Mutating a minibinder against a 16S rRNA methyltransferase

The target is the 16S rRNA (cytosine(1402)-N(4))-methyltransferase from Flavobacteriia, an enzyme that methylates ribosomal RNA. The binding site consists mostly of loops, flanked by strand and helix, and is rich in aromatic residues and prolines.

Target sequence: MSGRKSFLRNFWKEKKMVGAMSPSSPFLAKKMLKSIDFKTVRVIVELGPGTGVFTRKMLEQLHPEGVLLVFELNDNFMQLLQKEFTDPRVHLIHDSAEKIGEYLAKFGYSKADVVLSSLPLANFPIELKNRILQESHNVMTDNSLYVQFQYSLNAKKSIKSMFSEVAITFTPANFPPAFVYTCKK

The starting design, a 68-residue minibinder with three helices: MTLEEIFEKYKIIFPGMSDEKTEKFAKLKLKNIEALEEGDEEKTKEYEKIFLEHYEELQKYFEKFLKQ

Much of the site lies between the target's strand residues F170 and F179, on a loop carrying P172, A173, N174, F175, P176 and P177. Nearby are a loop running from Y151 to N154 and a helix bearing F27 and K31. All structures and binding effects here are computed rather than measured, and may be mistaken.

We begin with L52I. When it is introduced, the complex is predicted to be weaker. In the starting design, L52 on binder helix 3 rests against the target's F170 and F179. Isoleucine keeps only F170, and the neighboring binder residue F51 loses the target's P177. Since the two side chains are the same size, shape is the likely cause: isoleucine branches closer to the backbone.

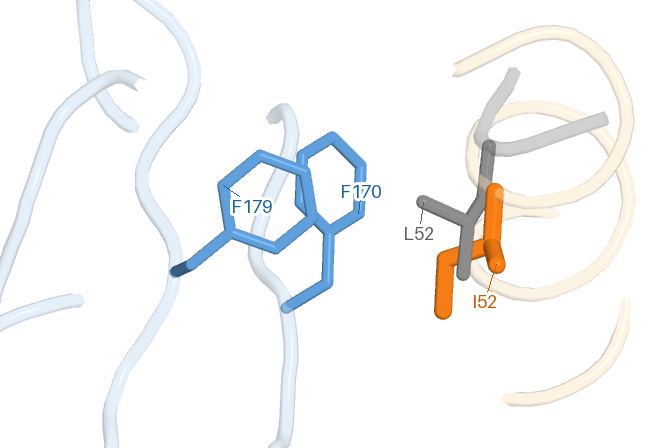
L52I beside target F170 and F179, with the old side chain gray, the new one orange and the target's residues blue. Each close-up shows one of several predicted models, with close polar atoms joined by dashes; the text counts only contacts that most of the models share.

The next mutant, Y10L, is a predicted regression from the best design so far, still the starting one. Both tyrosine and leucine at this helix 1 position touch the target's F175, so the contacts do not explain the loss. One aromatic ring may simply fit better against another.

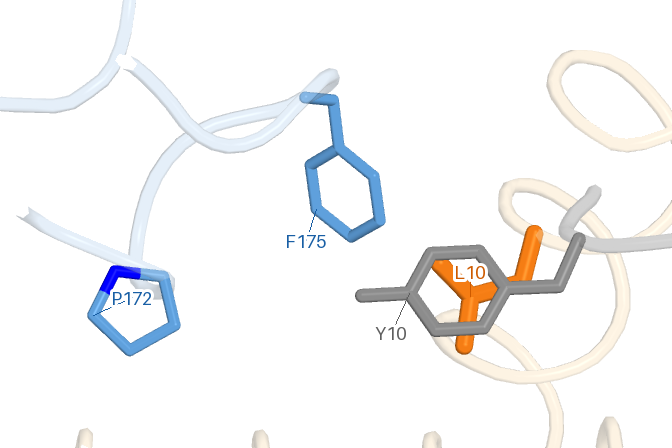
Y10L beside target P172 and F175.

Binding after E48G is predicted to be much weaker. E48, on binder helix 3, forms a salt bridge with the target's K31 and lies against P172. With glycine, the binder cannot be placed reliably on the target. Glycine removes both the charge and the packing surface, and it tends to loosen helices, so several causes are possible.

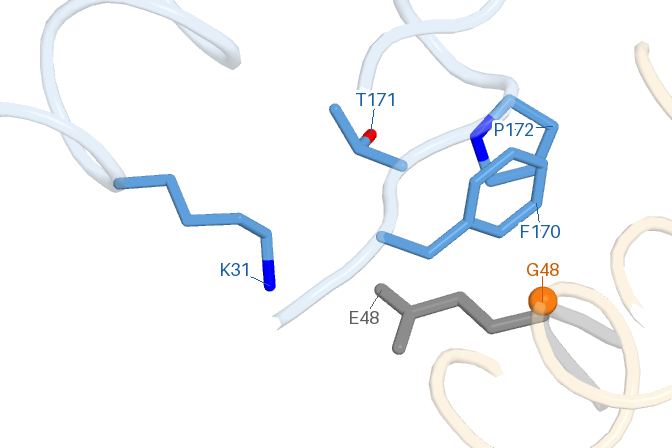
E48G laid onto the earlier design's pose, with target K31, F170, T171 and P172.

Once K9Y is introduced, the modelled interaction weakens sharply. K9, on binder helix 1, leans on the target's F175, a reminder that lysine has a long nonpolar stem beneath its charge. The mutant has no dependable bound structure, so we can only suppose that a rigid ring fits poorly where a flexible chain lay.

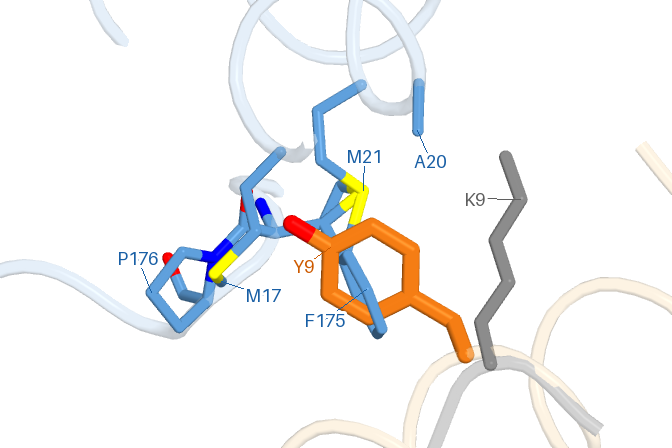
K9Y laid onto the earlier design's pose, with target M17, A20, M21, F175 and P176.

K9S, at the same position, is expected to weaken binding greatly. Again the binder's placement is uncertain. Serine is probably too short to cover the target's F175 as lysine does. With a bulky and a small replacement both faring badly, the position seems to need reach and flexibility together.

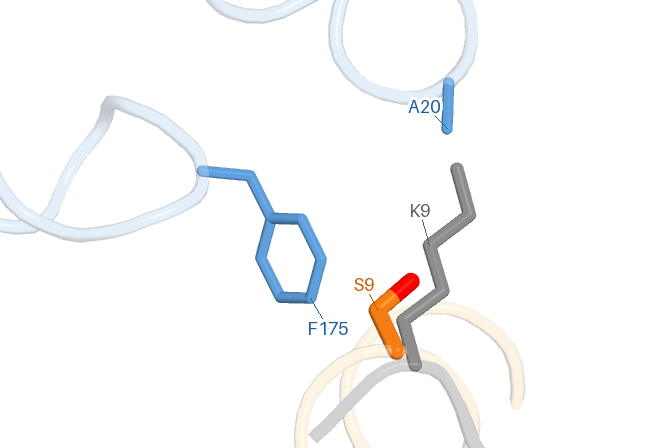
K9S laid onto the earlier design's pose, with target A20 and F175.

When L36A is introduced, the predicted complex is far weaker. L36, on binder helix 2, meets the target's F27, and the alanine mutant settles into no trustworthy arrangement. Alanine suits helices well, so lost hydrophobic contact is a likelier cause than a disrupted helix. The starting design remains the best so far.

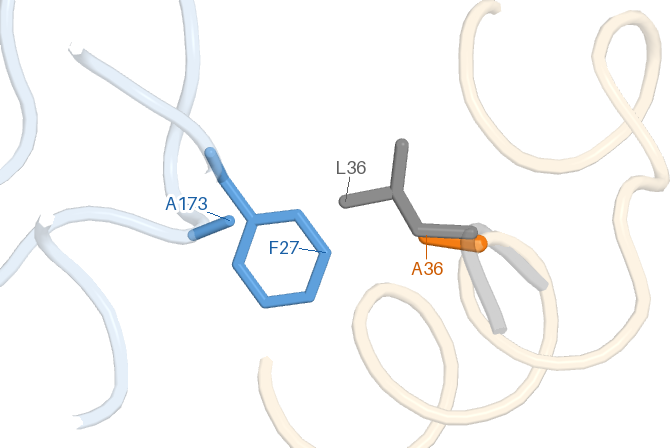
L36A laid onto the earlier design's pose, with target F27 and A173.

The mutant F62L is a predicted improvement on the best design so far. On binder helix 3, leucine touches the same target residues as phenylalanine, Y151 and P176, so the contacts leave the gain unexplained. A smaller hydrophobic side chain may settle between them more easily. F62L is carried forward.

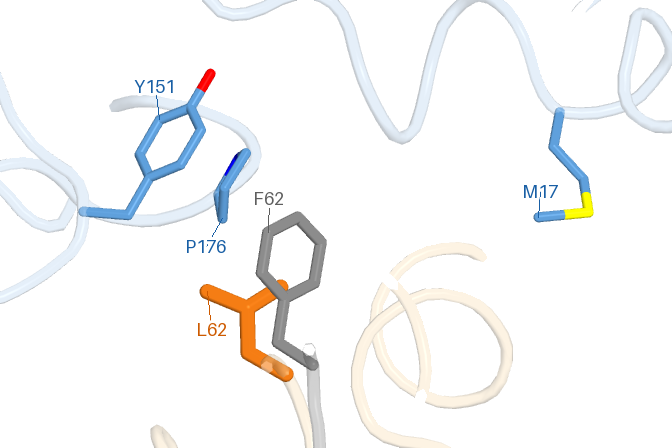
F62L beside target M17, Y151 and P176.

Binding after K29S is added is computed to be stronger. In the F62L design, K29 on helix 2 hydrogen bonds to the target backbone at P172 and N174 and touches F175. Serine keeps only the bond to P172, while elsewhere the binder's L66 gains contact with the target's Y151. A short side chain may hold the loop at less cost than a long, charged one that must be immobilized. K29S is kept alongside F62L.

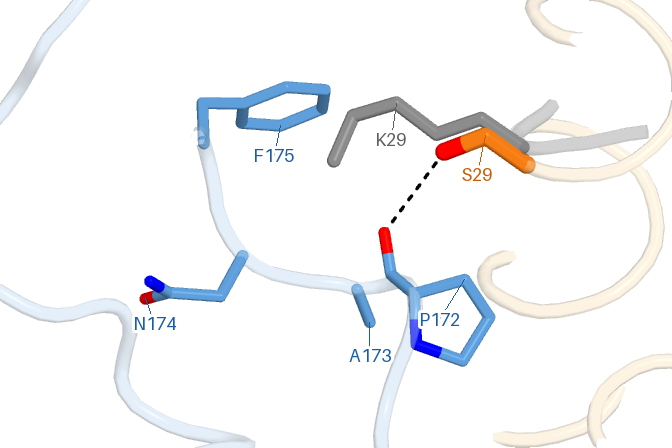
K29S beside target P172, A173, N174 and F175.

Once E48D is introduced, the predicted interaction weakens. Aspartate keeps the negative charge but is one carbon shorter. The salt bridge disappears, and the side chain only grazes the target's K31, F170, T171 and P172. The binder's S29 also loses its bond to P172, and its L62 leaves the target's Y151. Charge apparently needs enough reach to be useful, and E48 stays.

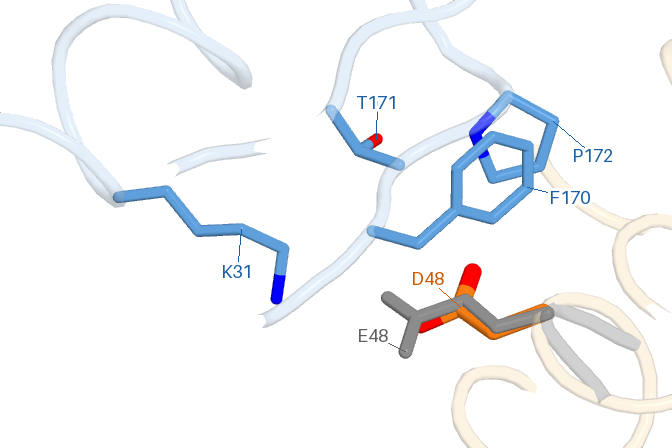
E48D beside target K31, F170, T171 and P172.

Y55M is expected to leave binding about the same. Y55, on binder helix 3, hydrogen bonds to the backbone of the target's Y151 and nestles against F170, P177 and F179. Methionine preserves that packing without the bond. Meanwhile binder E37 gains target F27, and binder L62 loses Y151. The hydrogen bond seems dispensable, or these changes offset one another. With no clear gain, tyrosine is retained.

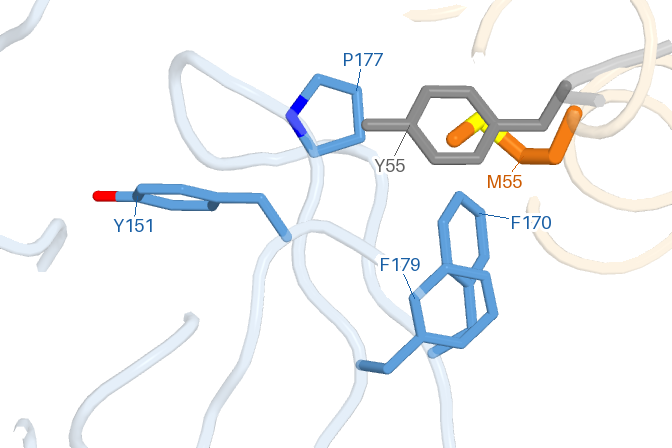
Y55M beside target Y151, F170, P177 and F179.

When L58Y is introduced, the modelled complex is tighter. L58, on binder helix 3, has no consistent contact with the target, and tyrosine only brushes F170, P177 and F179. Other binder residues gain more: Y10 now reaches the target's P177, S29 reaches F175, and E48 reaches F170. The binder's Y55, however, gives up its bond to Y151 and its contacts with F170 and P177. The benefit may therefore be indirect, with the larger ring adjusting how the helices sit on the loop. The best design so far becomes K29S+L58Y+F62L.

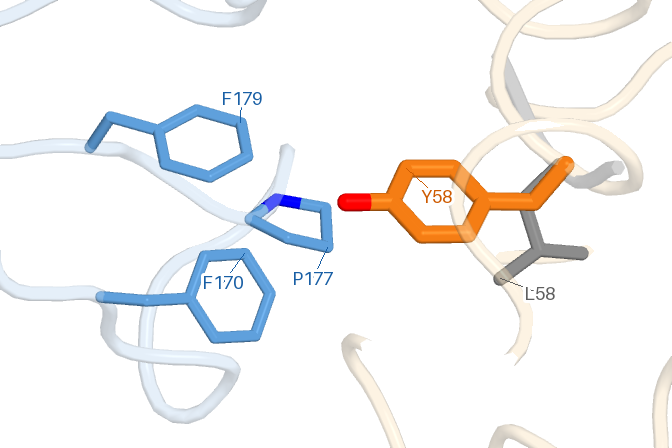
L58Y beside target F170, P177 and F179.

The mutant I6Y is a large predicted step back from that design. Position 6, on binder helix 1, touches the target's F175 with either side chain. With tyrosine, though, the binder's M1 and S29 lose F175, and its I13 loses the target's P176. The extra bulk probably keeps its own contact by crowding out its neighbors.

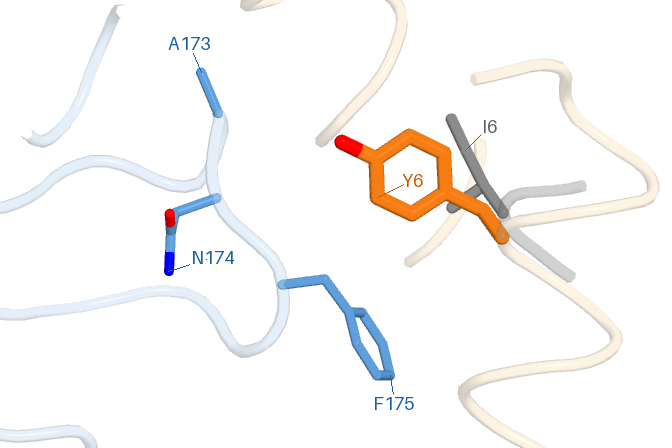
I6Y beside target A173, N174 and F175.

Binding after I13T is predicted to be much weaker. I13, on binder helix 1, sits against the target's F175 and P176, whereas threonine only skims S22 and F175. The whole binder shifts: its M1, I6 and K9 leave F175, its Y10 meets the target's P26 and F27, and its K11 meets P23. These new contacts do not make up the loss. Isoleucine appears to anchor the helix in a way that smaller, polar threonine cannot.

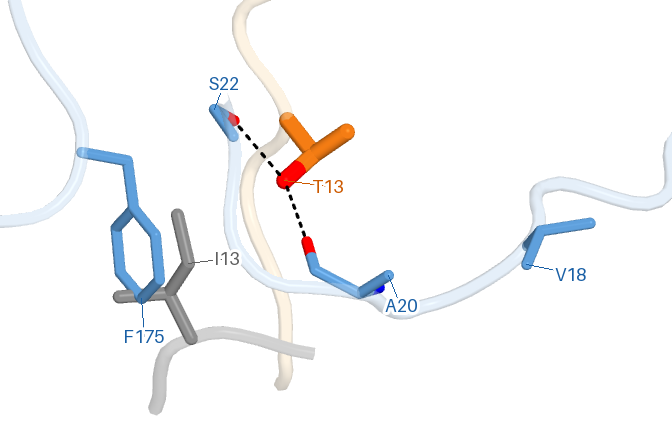
I13T with the old binder laid onto the new pose, beside target V18, A20, S22 and F175.

Once E48W is introduced, the computed interaction weakens greatly. In the best design so far, E48 pairs with the target's K31 and lies against F170 and P172. Tryptophan cannot form the salt bridge and may be too large for the space, though the mutant yields no reliable bound structure in which to check.

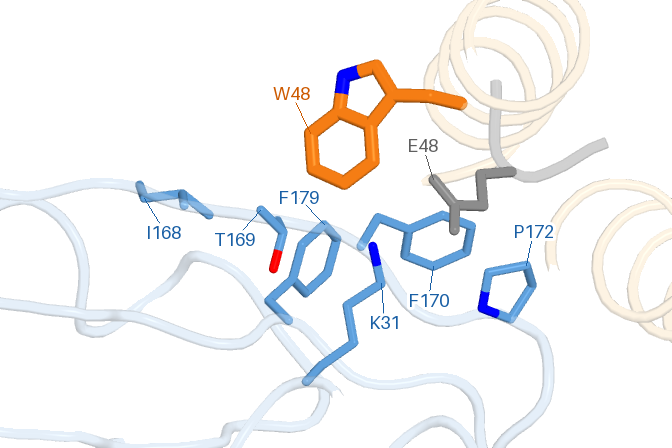
E48W among target residues including K31, F170, P172 and F179.

E48I is expected to weaken binding greatly. Isoleucine preserves the contacts with the target's F170 and P172 but loses the salt bridge to K31. Taken with the other mutants at this position, that points to the charge pair as the main contribution: every uncharged replacement tried is far worse, while the shorter acid costs less.

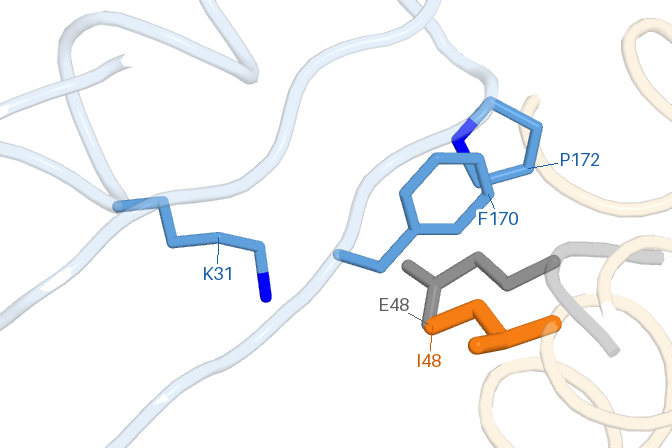
E48I beside target K31, F170 and P172.

The best design overall is K29S+L58Y+F62L. It is predicted to bind far better than the starting design, and its interface is modelled with confidence.

Final sequence: MTLEEIFEKYKIIFPGMSDEKTEKFAKLSLKNIEALEEGDEEKTKEYEKIFLEHYEEYQKYLEKFLKQ

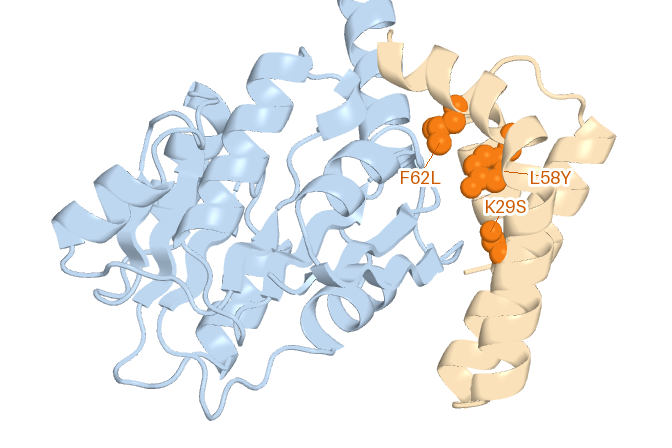
The final complex, with the target pale blue, the binder pale orange and the side chains of K29S+L58Y+F62L as orange spheres.

The predictions favor a binder that surrounds the target's loop from F170 to F179 with closely fitted nonpolar surface. On helix 1, that means isoleucines at 6 and 13, a long, flexible lysine at 9 and an aromatic ring at 10, all gathered around the target's F175. On helix 2, it means serine at 29 to hydrogen bond with the backbone of the target's P172, and leucine at 36 to cover F27.

On helix 3, they favor glutamate at 48, long enough to pair with the target's K31, and leucine at 52 spanning F170 and F179, beside the binder's own F51. Tyrosine is preferred at 58 and leucine at 62, while 55 accepts tyrosine or methionine. The changes to avoid are shortening or neutralizing the acid at 48, shrinking 9, 13 or 36, placing tyrosine at 6 or 9, and assuming that a similar hydrophobic residue will serve equally well at 10 or 52.